Q: What surface does this antibody Fv cover on its target, a DUF4326 domain-containing protein from Bacteroides sp.?
The target: MVVNLRKSNYNIYIGRGSKWGNPFIIGRDGNREEVIRKYREYIMQSDLLNDLEELRGKVLGCFCKPKACHGDVLVELLKRK
The starting binder: VH: QVQLQQSGAELMKPGASVKISCKSTGYTSTAGTVEWIKQRPGHGLEWIGEIIPVVGNINYNEKFKGKATFTADTSSNTAYMQLSSLTFEDSAVYYCARADLRRSPYGLAYWGQGTSVTVSS VL: DIVMTQSPSSLSASLGGRVTITCKASQDIEGFLGWYQHRPGKGPRLLIHYASTLQPGIPSRFSGGGSGRDYSFNISNLEPEDIATYYCLQTYYNYTFGGGTKLEIK

Here is the predicted structure of the unmutated complex.
């Protein structure tokens, strides 16, 4: 579902600056775990949740993998439906 | 047709405070960030900081900590910047700006018209 | 803080000509750089985002490129409406504008 875009083809870019990007920056806004938690709160409180279905069945690309990232939150949210 | 509409020009005395508004209309989302930018006459553009309205997260350029304060009202799609303890160096045009999360998310596609603040005695 | 060094600070060129503007970042910014046009009396206008991607509605005579710390911006077939000040903006870590390039047509 989430891939490193330098290593694999992808359908939708979800990295920084995109619609699905994490606006929180490691270092500035906390460590990796903290920015992922902030992203969860951000996405859960935004109207982007109404668009979540556009990600279903798509390969999501960012620079983060294999490390944990905000893409994992999106995959988790898709599974709850 | 996203538009960012800023409040009108302000003529202020040194030491006063001013609050500038930035209202988003059109294809707006509650997601994303509002950026604030300063442009002094004869100087370039300078980033003041940003706010994420839906969660209230704020990041200031260090130069503007204590000078600028950001707030937002998500129910009206309006962001605010207050400038305190005004000096002549705060005389500038102030812009709000946002990315287009749907078409061009990597840059500041939408800009307000600018708000002129003039500080004079 | 990331310092953006923009060159040149001013530029004079002929109609129909070509100009190049550069920005150098104090560290790798991974392509998180945009180019903006600021005409007198108007608000800034996004031309190029993510180093090289043309904003919808912007003529293809505007182009950008580069990576790492080094970025360039080109205008070909200069027209009178291109008289403006141009800025790069890095969005990698907080935001920093370059110093600007004032373009005049002779």
């Amino acid at each position: 579902m989430v891939v490193n875009l330098r290593k694999s083809n992808y359908n939708i870019y979800i990295g920084r600056g995109s619609k699905w990007g994490n606006p929180f920056i490691i270092g500035r806004d906390g460590n990796r775990e903290e920015v992922i938690r902030k992203y969860r709160e951000y996405i859960m409180q935004s109207d982007l949740l109404n668009d979540l279905e556009e990600l279903r069945g798509k390969v999501l690309g960012c620079f983060c993998k294999p490390k944990a990232c905000h893409g994992d939150v999106l995959v988790e949210l898709l599974k709850r439906k | 047709q996203v538009q960012l509409q800023q409040s009108g020009a302000e003529l202020m005395k040194p030491g006063a405070s001013v609050k500038i508004s930035c209202k988003s209309t059109g294809y707006t989302s509650t997601a994303g960030t509002v950026e604030w930018i300063k442009q002094r006459p004869g100087h370039g553009l300078e980033w003041i900081g940003e706010i994420i309205p839906v969660v209230g997260n704020i990041n200031y350029n260090e130069k503007f900590k204590g000078k600028a304060t950001f707030t937002a009202d998500t129910s009206s799609n309006t962001a605010y910047m207050q400038l305190s303890s005004l000096t002549f160096e705060d005389s500038a045009v102030y812009y709000c700006a946002r990315a287009d999360l749907r078409r061009s998310p990597y840059g500041l596609a939408y800009w307000g018209q600018g708000t002129s603040v003039t500080v004079s005695s | 803080d990331i310092v953006m060094t923009q060159s040149p600070s001013s530029l004079s060129a002929s109609l129909g000509g070509r100009v190049t503007i550069t920005c150098k970042a104090s560290q790798d910014i991974e392509g998180f750089l945009g180019w903006y046009q600021h005409r007198p009396g108007k608000g800034p206008r996004l031309l190029i985002h993510y180093a090289s991607t043309l904003q919808p509605g912007i003529p293809s005579r505007f182009s950008g490129g580069g990576s790492g710390r080094d970025y360039s911006f080109n205008i070909s077939n200069l027209e009178p409406e291109d008289i403006a000040t141009y800025y790069c903006l890095q969005t990698y870590y907080n935001y920093t504008f370059g110093g600007g390039t004032k373009l005049e047509i002779k």

A: It covers loops from Arg16 to Asp29 and a largely helical stretch around Tyr42, Asp47 and Asp51. Binder residues are marked HC or LC, for heavy or light chain, and unmarked residues are the target's; numbering is sequential along each chain. The structures and binding effects, however believable, are computed rather than measured.

Q: The first step puts aspartate in place of HC Asn59, which rests against Arg28, and tryptophan in place of LC Tyr93, which touches Ile25 and Arg28. What happens to complex formation?

A: It is predicted to be strongly disfavoured. No reliable pose emerges, so neither mutation can be singled out.

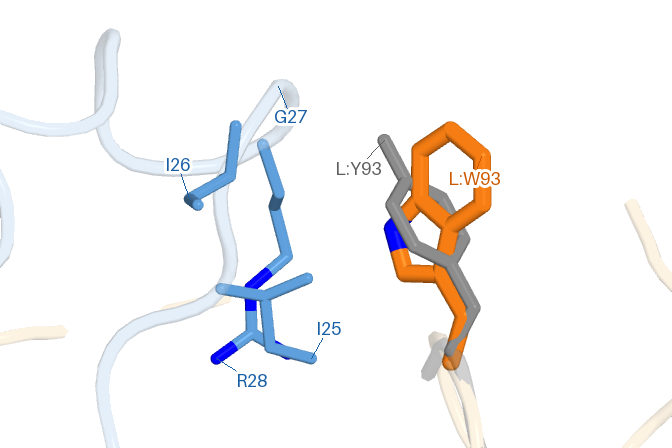
Tryptophan in place of LC Tyr93, overlaid on the earlier pose near Ile25 and Arg28, with the old side chain gray, the new orange and the target blue. Only one of the repeated predictions is pictured each time, with dashes for its possible hydrogen bonds; the text goes by what most predictions agree on, which may be fewer bonds.

Q: Suppose leucine goes in place of HC Val54, which contacts Tyr42 and Gln45?

A: Binding would probably weaken. Leucine touches Gln45 and Ser46 but leaves Tyr42, and HC Val55 loses Glu41. The longer side chain may fit poorly against this helix.

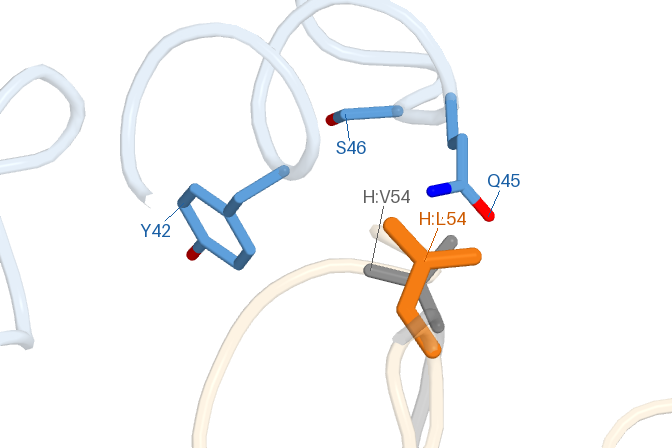
Leucine in place of HC Val54, near Tyr42, Gln45 and Ser46.

Q: HC Ser29 hydrogen-bonds to Asp47. Does arginine in its place make the binder stickier?

A: No, about equally sticky in the prediction. Arginine finds no lasting partner despite the nearby acid, and the serine's bond seems dispensable here. The starting design remains the baseline.

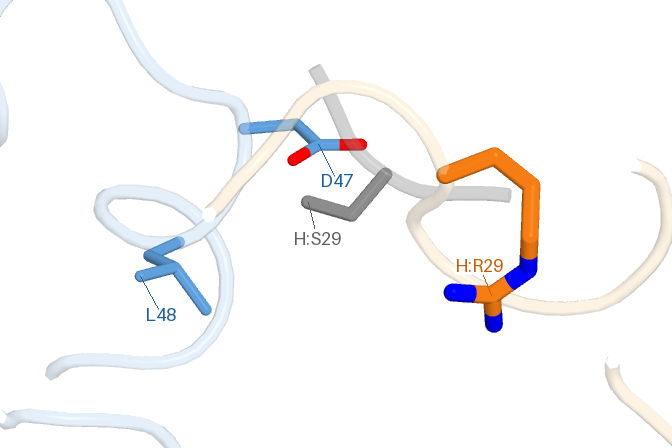
Arginine in place of HC Ser29, near Asp47 and Leu48.

Q: Next come proline in place of HC Ala31, leucine in place of LC Phe32 and histidine in place of LC Tyr93. The originals touch Tyr42 and Leu48, Arg16, and Ile25 and Arg28, respectively. How does the complex fare?

A: Its formation is predicted to be heavily disfavoured. The placement is too uncertain for contacts to explain why.

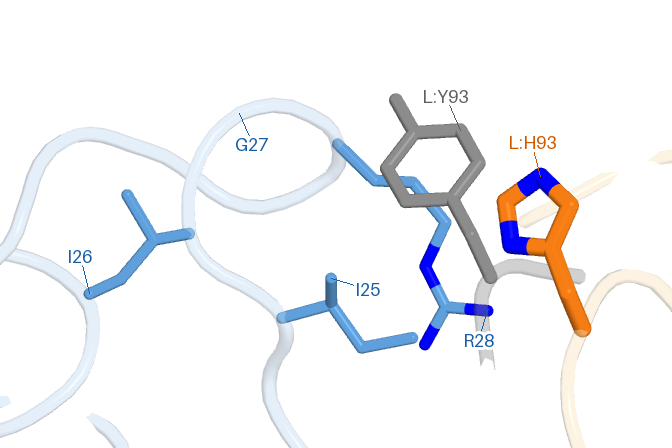
Histidine in place of LC Tyr93, near Ile25 and Arg28.

Q: Suppose we put histidine in place of HC Asn57, against Phe24; glycine in place of HC Ala99, which has no stable contact; and tryptophan in place of LC Tyr92, whose backbone bonds to Arg16?

A: Binding would likely improve. Histidine keeps Phe24 and adds a hydrogen bond to Asp29, while tryptophan keeps the backbone bond and lies against Arg16, as aromatic rings often do with arginine. Glycine makes no contact. The credit cannot be divided, and all three enter the baseline.

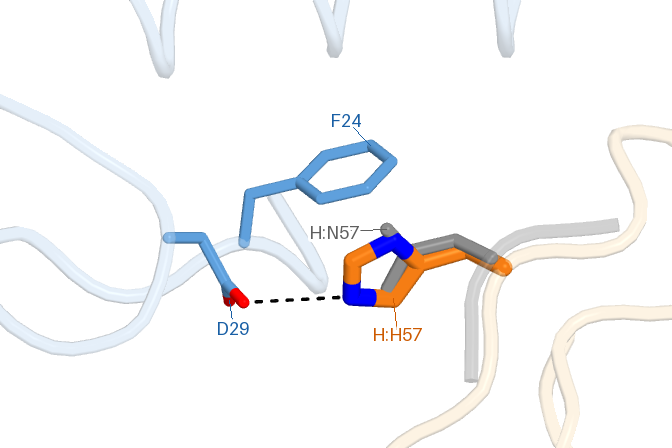
Histidine in place of HC Asn57, near Phe24 and Asp29.

Q: Is the binder stickier with arginine in place of HC Tyr106, which sits against Gly17?

A: Yes, it is predicted to be stickier, and the mutation stays. Arginine lies against Arg16 despite their like charges. Arginines can stack their flat ends, which may offset the repulsion.

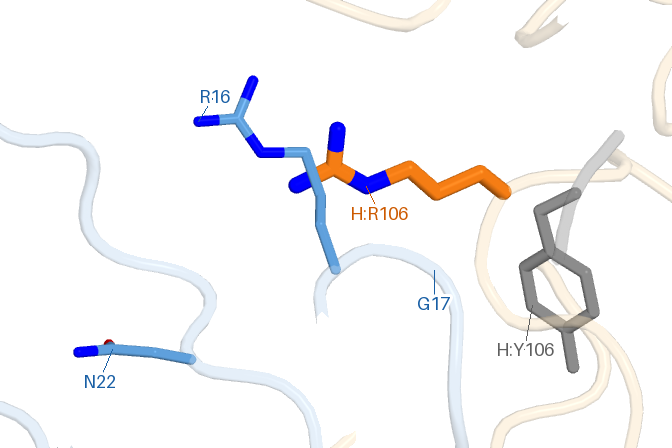
Arginine in place of HC Tyr106, near Arg16 and Gly17, with the old binder overlaid on the new pose.

Q: HC His57 contacts Phe24 and Asp29, HC Leu101 touches Leu48, and LC Tyr93 meets Ile25 and Arg28. With asparagine, arginine and glycine in their respective places, what happens to complex formation?

A: It is predicted to be sharply disfavoured. Arginine hydrogen-bonds to Tyr42 and the backbone of Lys19 and Gly21, but asparagine loses Asp29 and glycine only grazes Ile25. Those losses may outweigh the new bonds.

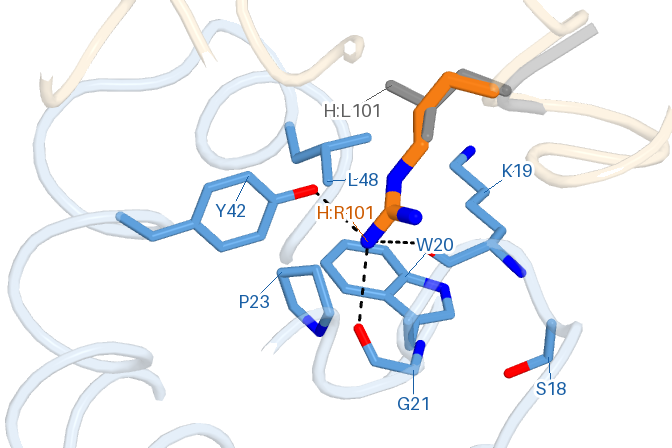
Arginine in place of HC Leu101, near Lys19, Gly21, Tyr42 and Leu48.

Q: Suppose we put tryptophan in place of HC Leu101, beside Leu48; tyrosine in place of LC Phe32, against Arg16 and Gly17; and methionine in place of LC Tyr93, against Ile25 and Arg28?

A: Binding would probably weaken. Tryptophan moves to Ser18 and Lys19, tyrosine keeps only Arg16, and methionine only Ile25. The binder shifts and HC Arg102 loses its salt bridge to Asp51, perhaps because of the added bulk next door.

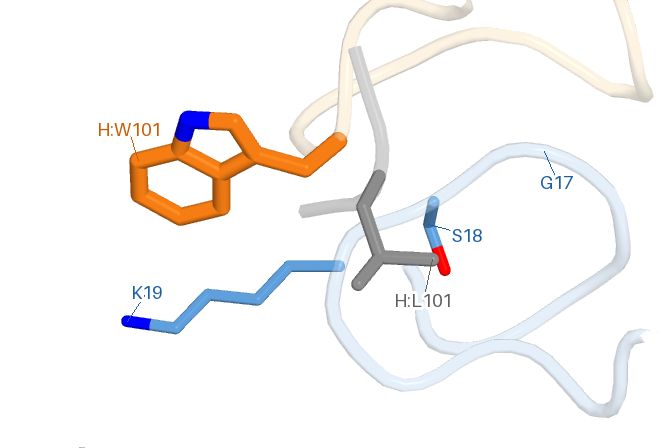
Tryptophan in place of HC Leu101, near Ser18 and Lys19, with the old binder overlaid on the new pose.

Q: HC Thr30 touches and hydrogen-bonds to Asp47, while HC Gly56 has no steady contact. Do tyrosine and asparagine in their respective places make the binder stickier?

A: Yes, stickier by prediction, and both join the baseline. Tyrosine still touches Asp47 and bonds to it through its own backbone, while asparagine stays clear of the target. These contacts do not explain the gain.

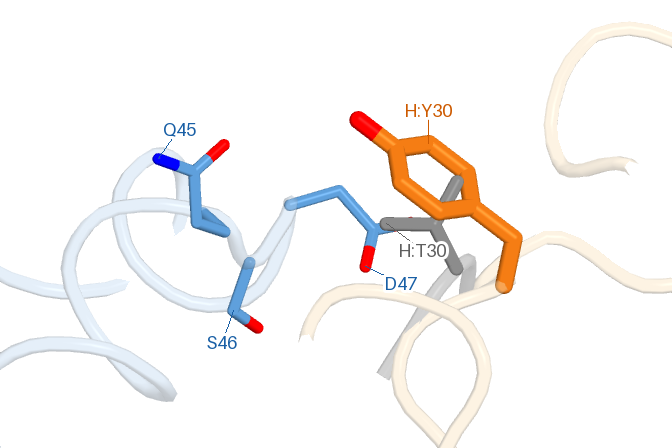
Tyrosine in place of HC Thr30, near Ser46 and Asp47.

Q: HC Arg102 forms a salt bridge with Asp51, bonds to Asp47's backbone and touches Lys19 and Leu48. LC Phe32 covers Arg16 and Gly17. How do histidine and arginine in their respective places affect the complex?

A: Its formation is predicted to be disfavoured. Histidine hydrogen-bonds to Asp47 and Asp51, but the salt bridge goes. LC Arg32 bonds to Tyr13 and Arg16's backbone, while HC Arg106 loses Arg16. Either loss could matter.

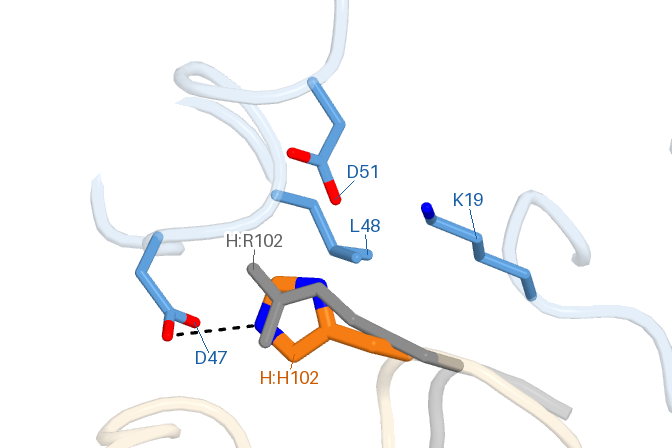
Histidine in place of HC Arg102, near Lys19, Asp47, Leu48 and Asp51.

Q: Suppose we put tyrosine in place of HC Ile52, against Pro23, Phe24 and Tyr42; valine in place of HC Leu101, against Leu48; and methionine in place of HC Arg106, against Arg16 and Gly17?

A: Binding would probably weaken greatly. Valine keeps Leu48, but tyrosine loses Tyr42 and methionine finds no steady partner. Poorer packing at both sites is a plausible cause.

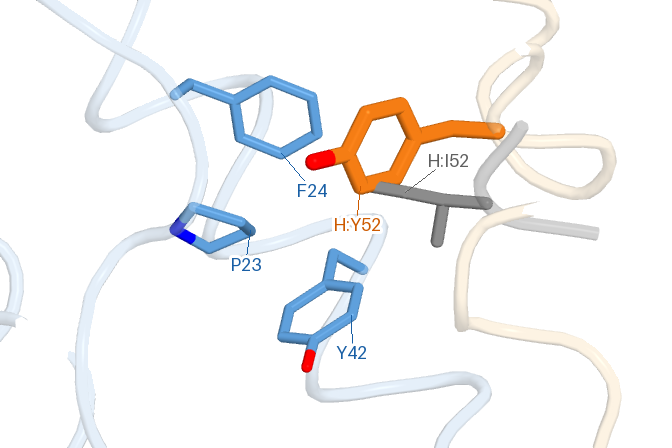
Tyrosine in place of HC Ile52, near Pro23, Phe24 and Tyr42.

Q: Is the binder stickier with proline in place of HC Tyr30, which touches Asp47 and bonds to it through the backbone?

A: No, it is predicted to be about equally sticky. Proline has no backbone NH to donate and loses the contact, suggesting that this bond contributes little.

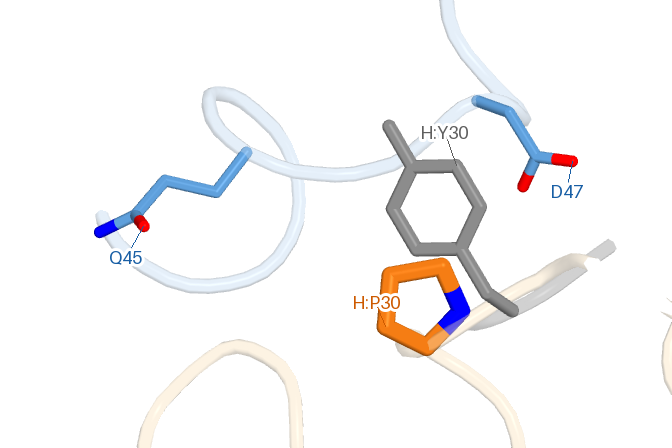
Proline in place of HC Tyr30, near Gln45 and Asp47.

Q: And with asparagine in place of that same HC Tyr30, what happens to complex formation?

A: It is predicted to be essentially unaffected. Asparagine keeps Asp47, touches Ser46 and adds bonds to the backbone of Gln45 and Asp47, which may merely replace bonds to water. Tyrosine stays in the baseline.

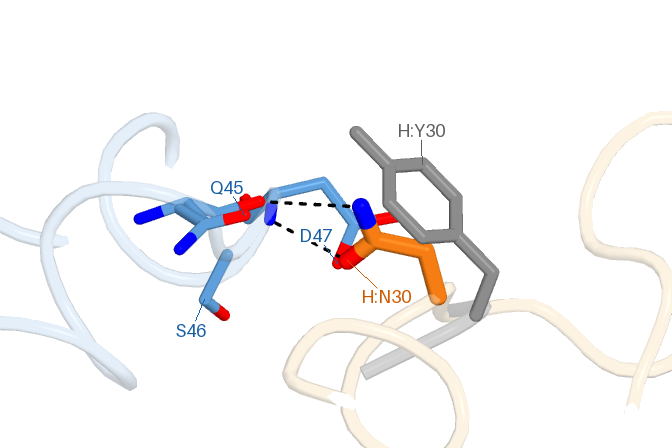
Asparagine in place of HC Tyr30, near Gln45, Ser46 and Asp47.

Q: Suppose arginine goes in place of HC Ser29, still bonded to Asp47, on the present baseline?

A: Binding would probably weaken. Arginine again finds no partner, but now HC Ala31 loses Ser46, and HC Arg102 loses its packing against Lys19 and its bond to Asp47. The mutation's cost seems to depend on its surroundings.

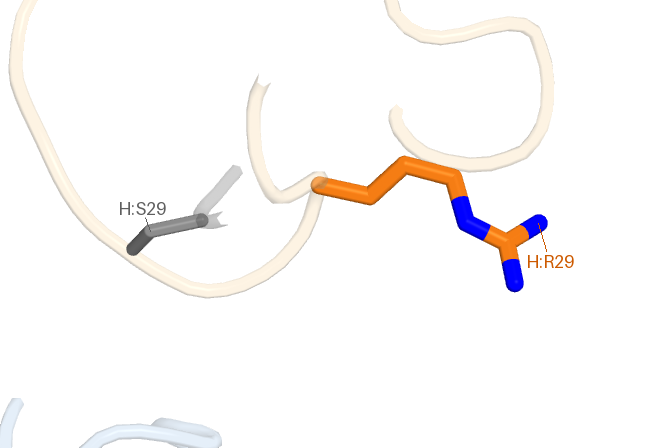
Arginine in place of HC Ser29, with the old binder overlaid on the new pose and no target residue close enough to draw.

Q: HC Arg102 bridges to Asp51, and LC Trp92 lies against Arg16. Do serine and aspartate in their respective places make the binder stickier?

A: No, less sticky in the prediction. Aspartate keeps the backbone bond to Arg16 and adds a salt bridge, but serine only brushes Lys19, and HC Arg106 stops packing against Arg16. The new charge pair apparently cannot repay those losses.

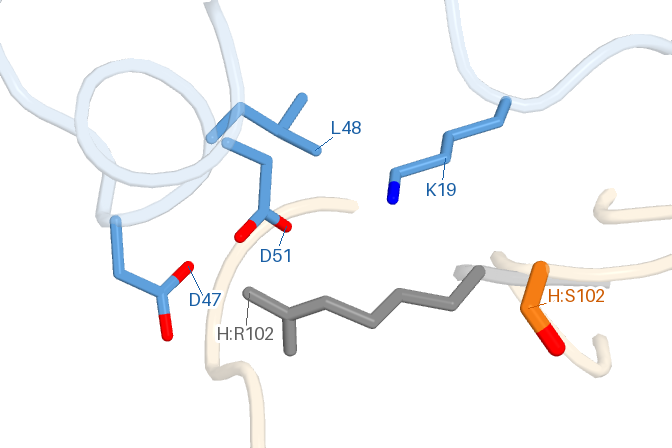
Serine in place of HC Arg102, near Lys19, Asp47, Leu48 and Asp51.

Q: Which design comes out best?

A: The one with HC Tyr30, Asn56, His57, Gly99 and Arg106, plus LC Trp92. It is predicted to bind far better than the start, with a confidently modelled interface.
Its sequence: VH: QVQLQQSGAELMKPGASVKISCKSTGYTSYAGTVEWIKQRPGHGLEWIGEIIPVVNHINYNEKFKGKATFTADTSSNTAYMQLSSLTFEDSAVYYCARGDLRRSPRGLAYWGQGTSVTVSS VL: DIVMTQSPSSLSASLGGRVTITCKASQDIEGFLGWYQHRPGKGPRLLIHYASTLQPGIPSRFSGGGSGRDYSFNISNLEPEDIATYYCLQTWYNYTFGGGTKLEIK

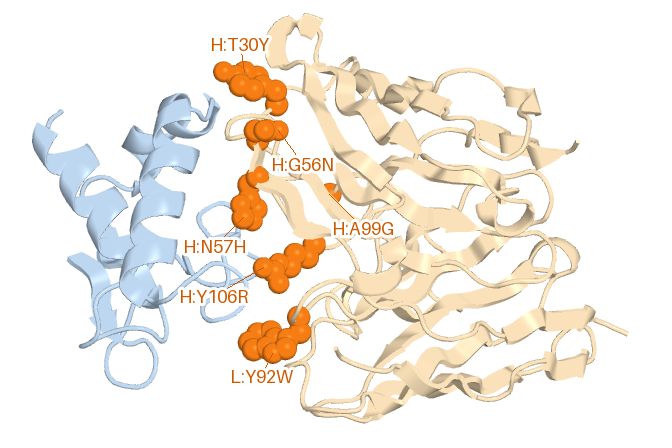
The final complex, with the target pale blue, the binder pale orange and the side chains that differ from the start as orange spheres.

Q: What does this target want from a binder?

A: The predictions favour compact hydrophobic side chains at HC Ile52, Val55 and Leu101, covering Phe24, Tyr42 and Leu48, with hydrogen-bonding HC His57 beside Asp29. Around Arg16 they favour flat groups: LC Phe32, LC Trp92 and HC Arg106, the only gain traced to a single mutation.

They also favour keeping the salt bridges from HC Glu50 to Arg28 and from HC Arg102 to Asp51, and the ring of LC Tyr93 against Ile25 and Arg28. Every variant replacing HC Arg102 or LC Tyr93 fares worse, though each carries other mutations too. HC position 30 is tolerant. The changes to avoid are leucine at HC 54, arginine at HC 29, and new polar contacts bought at the expense of existing packing.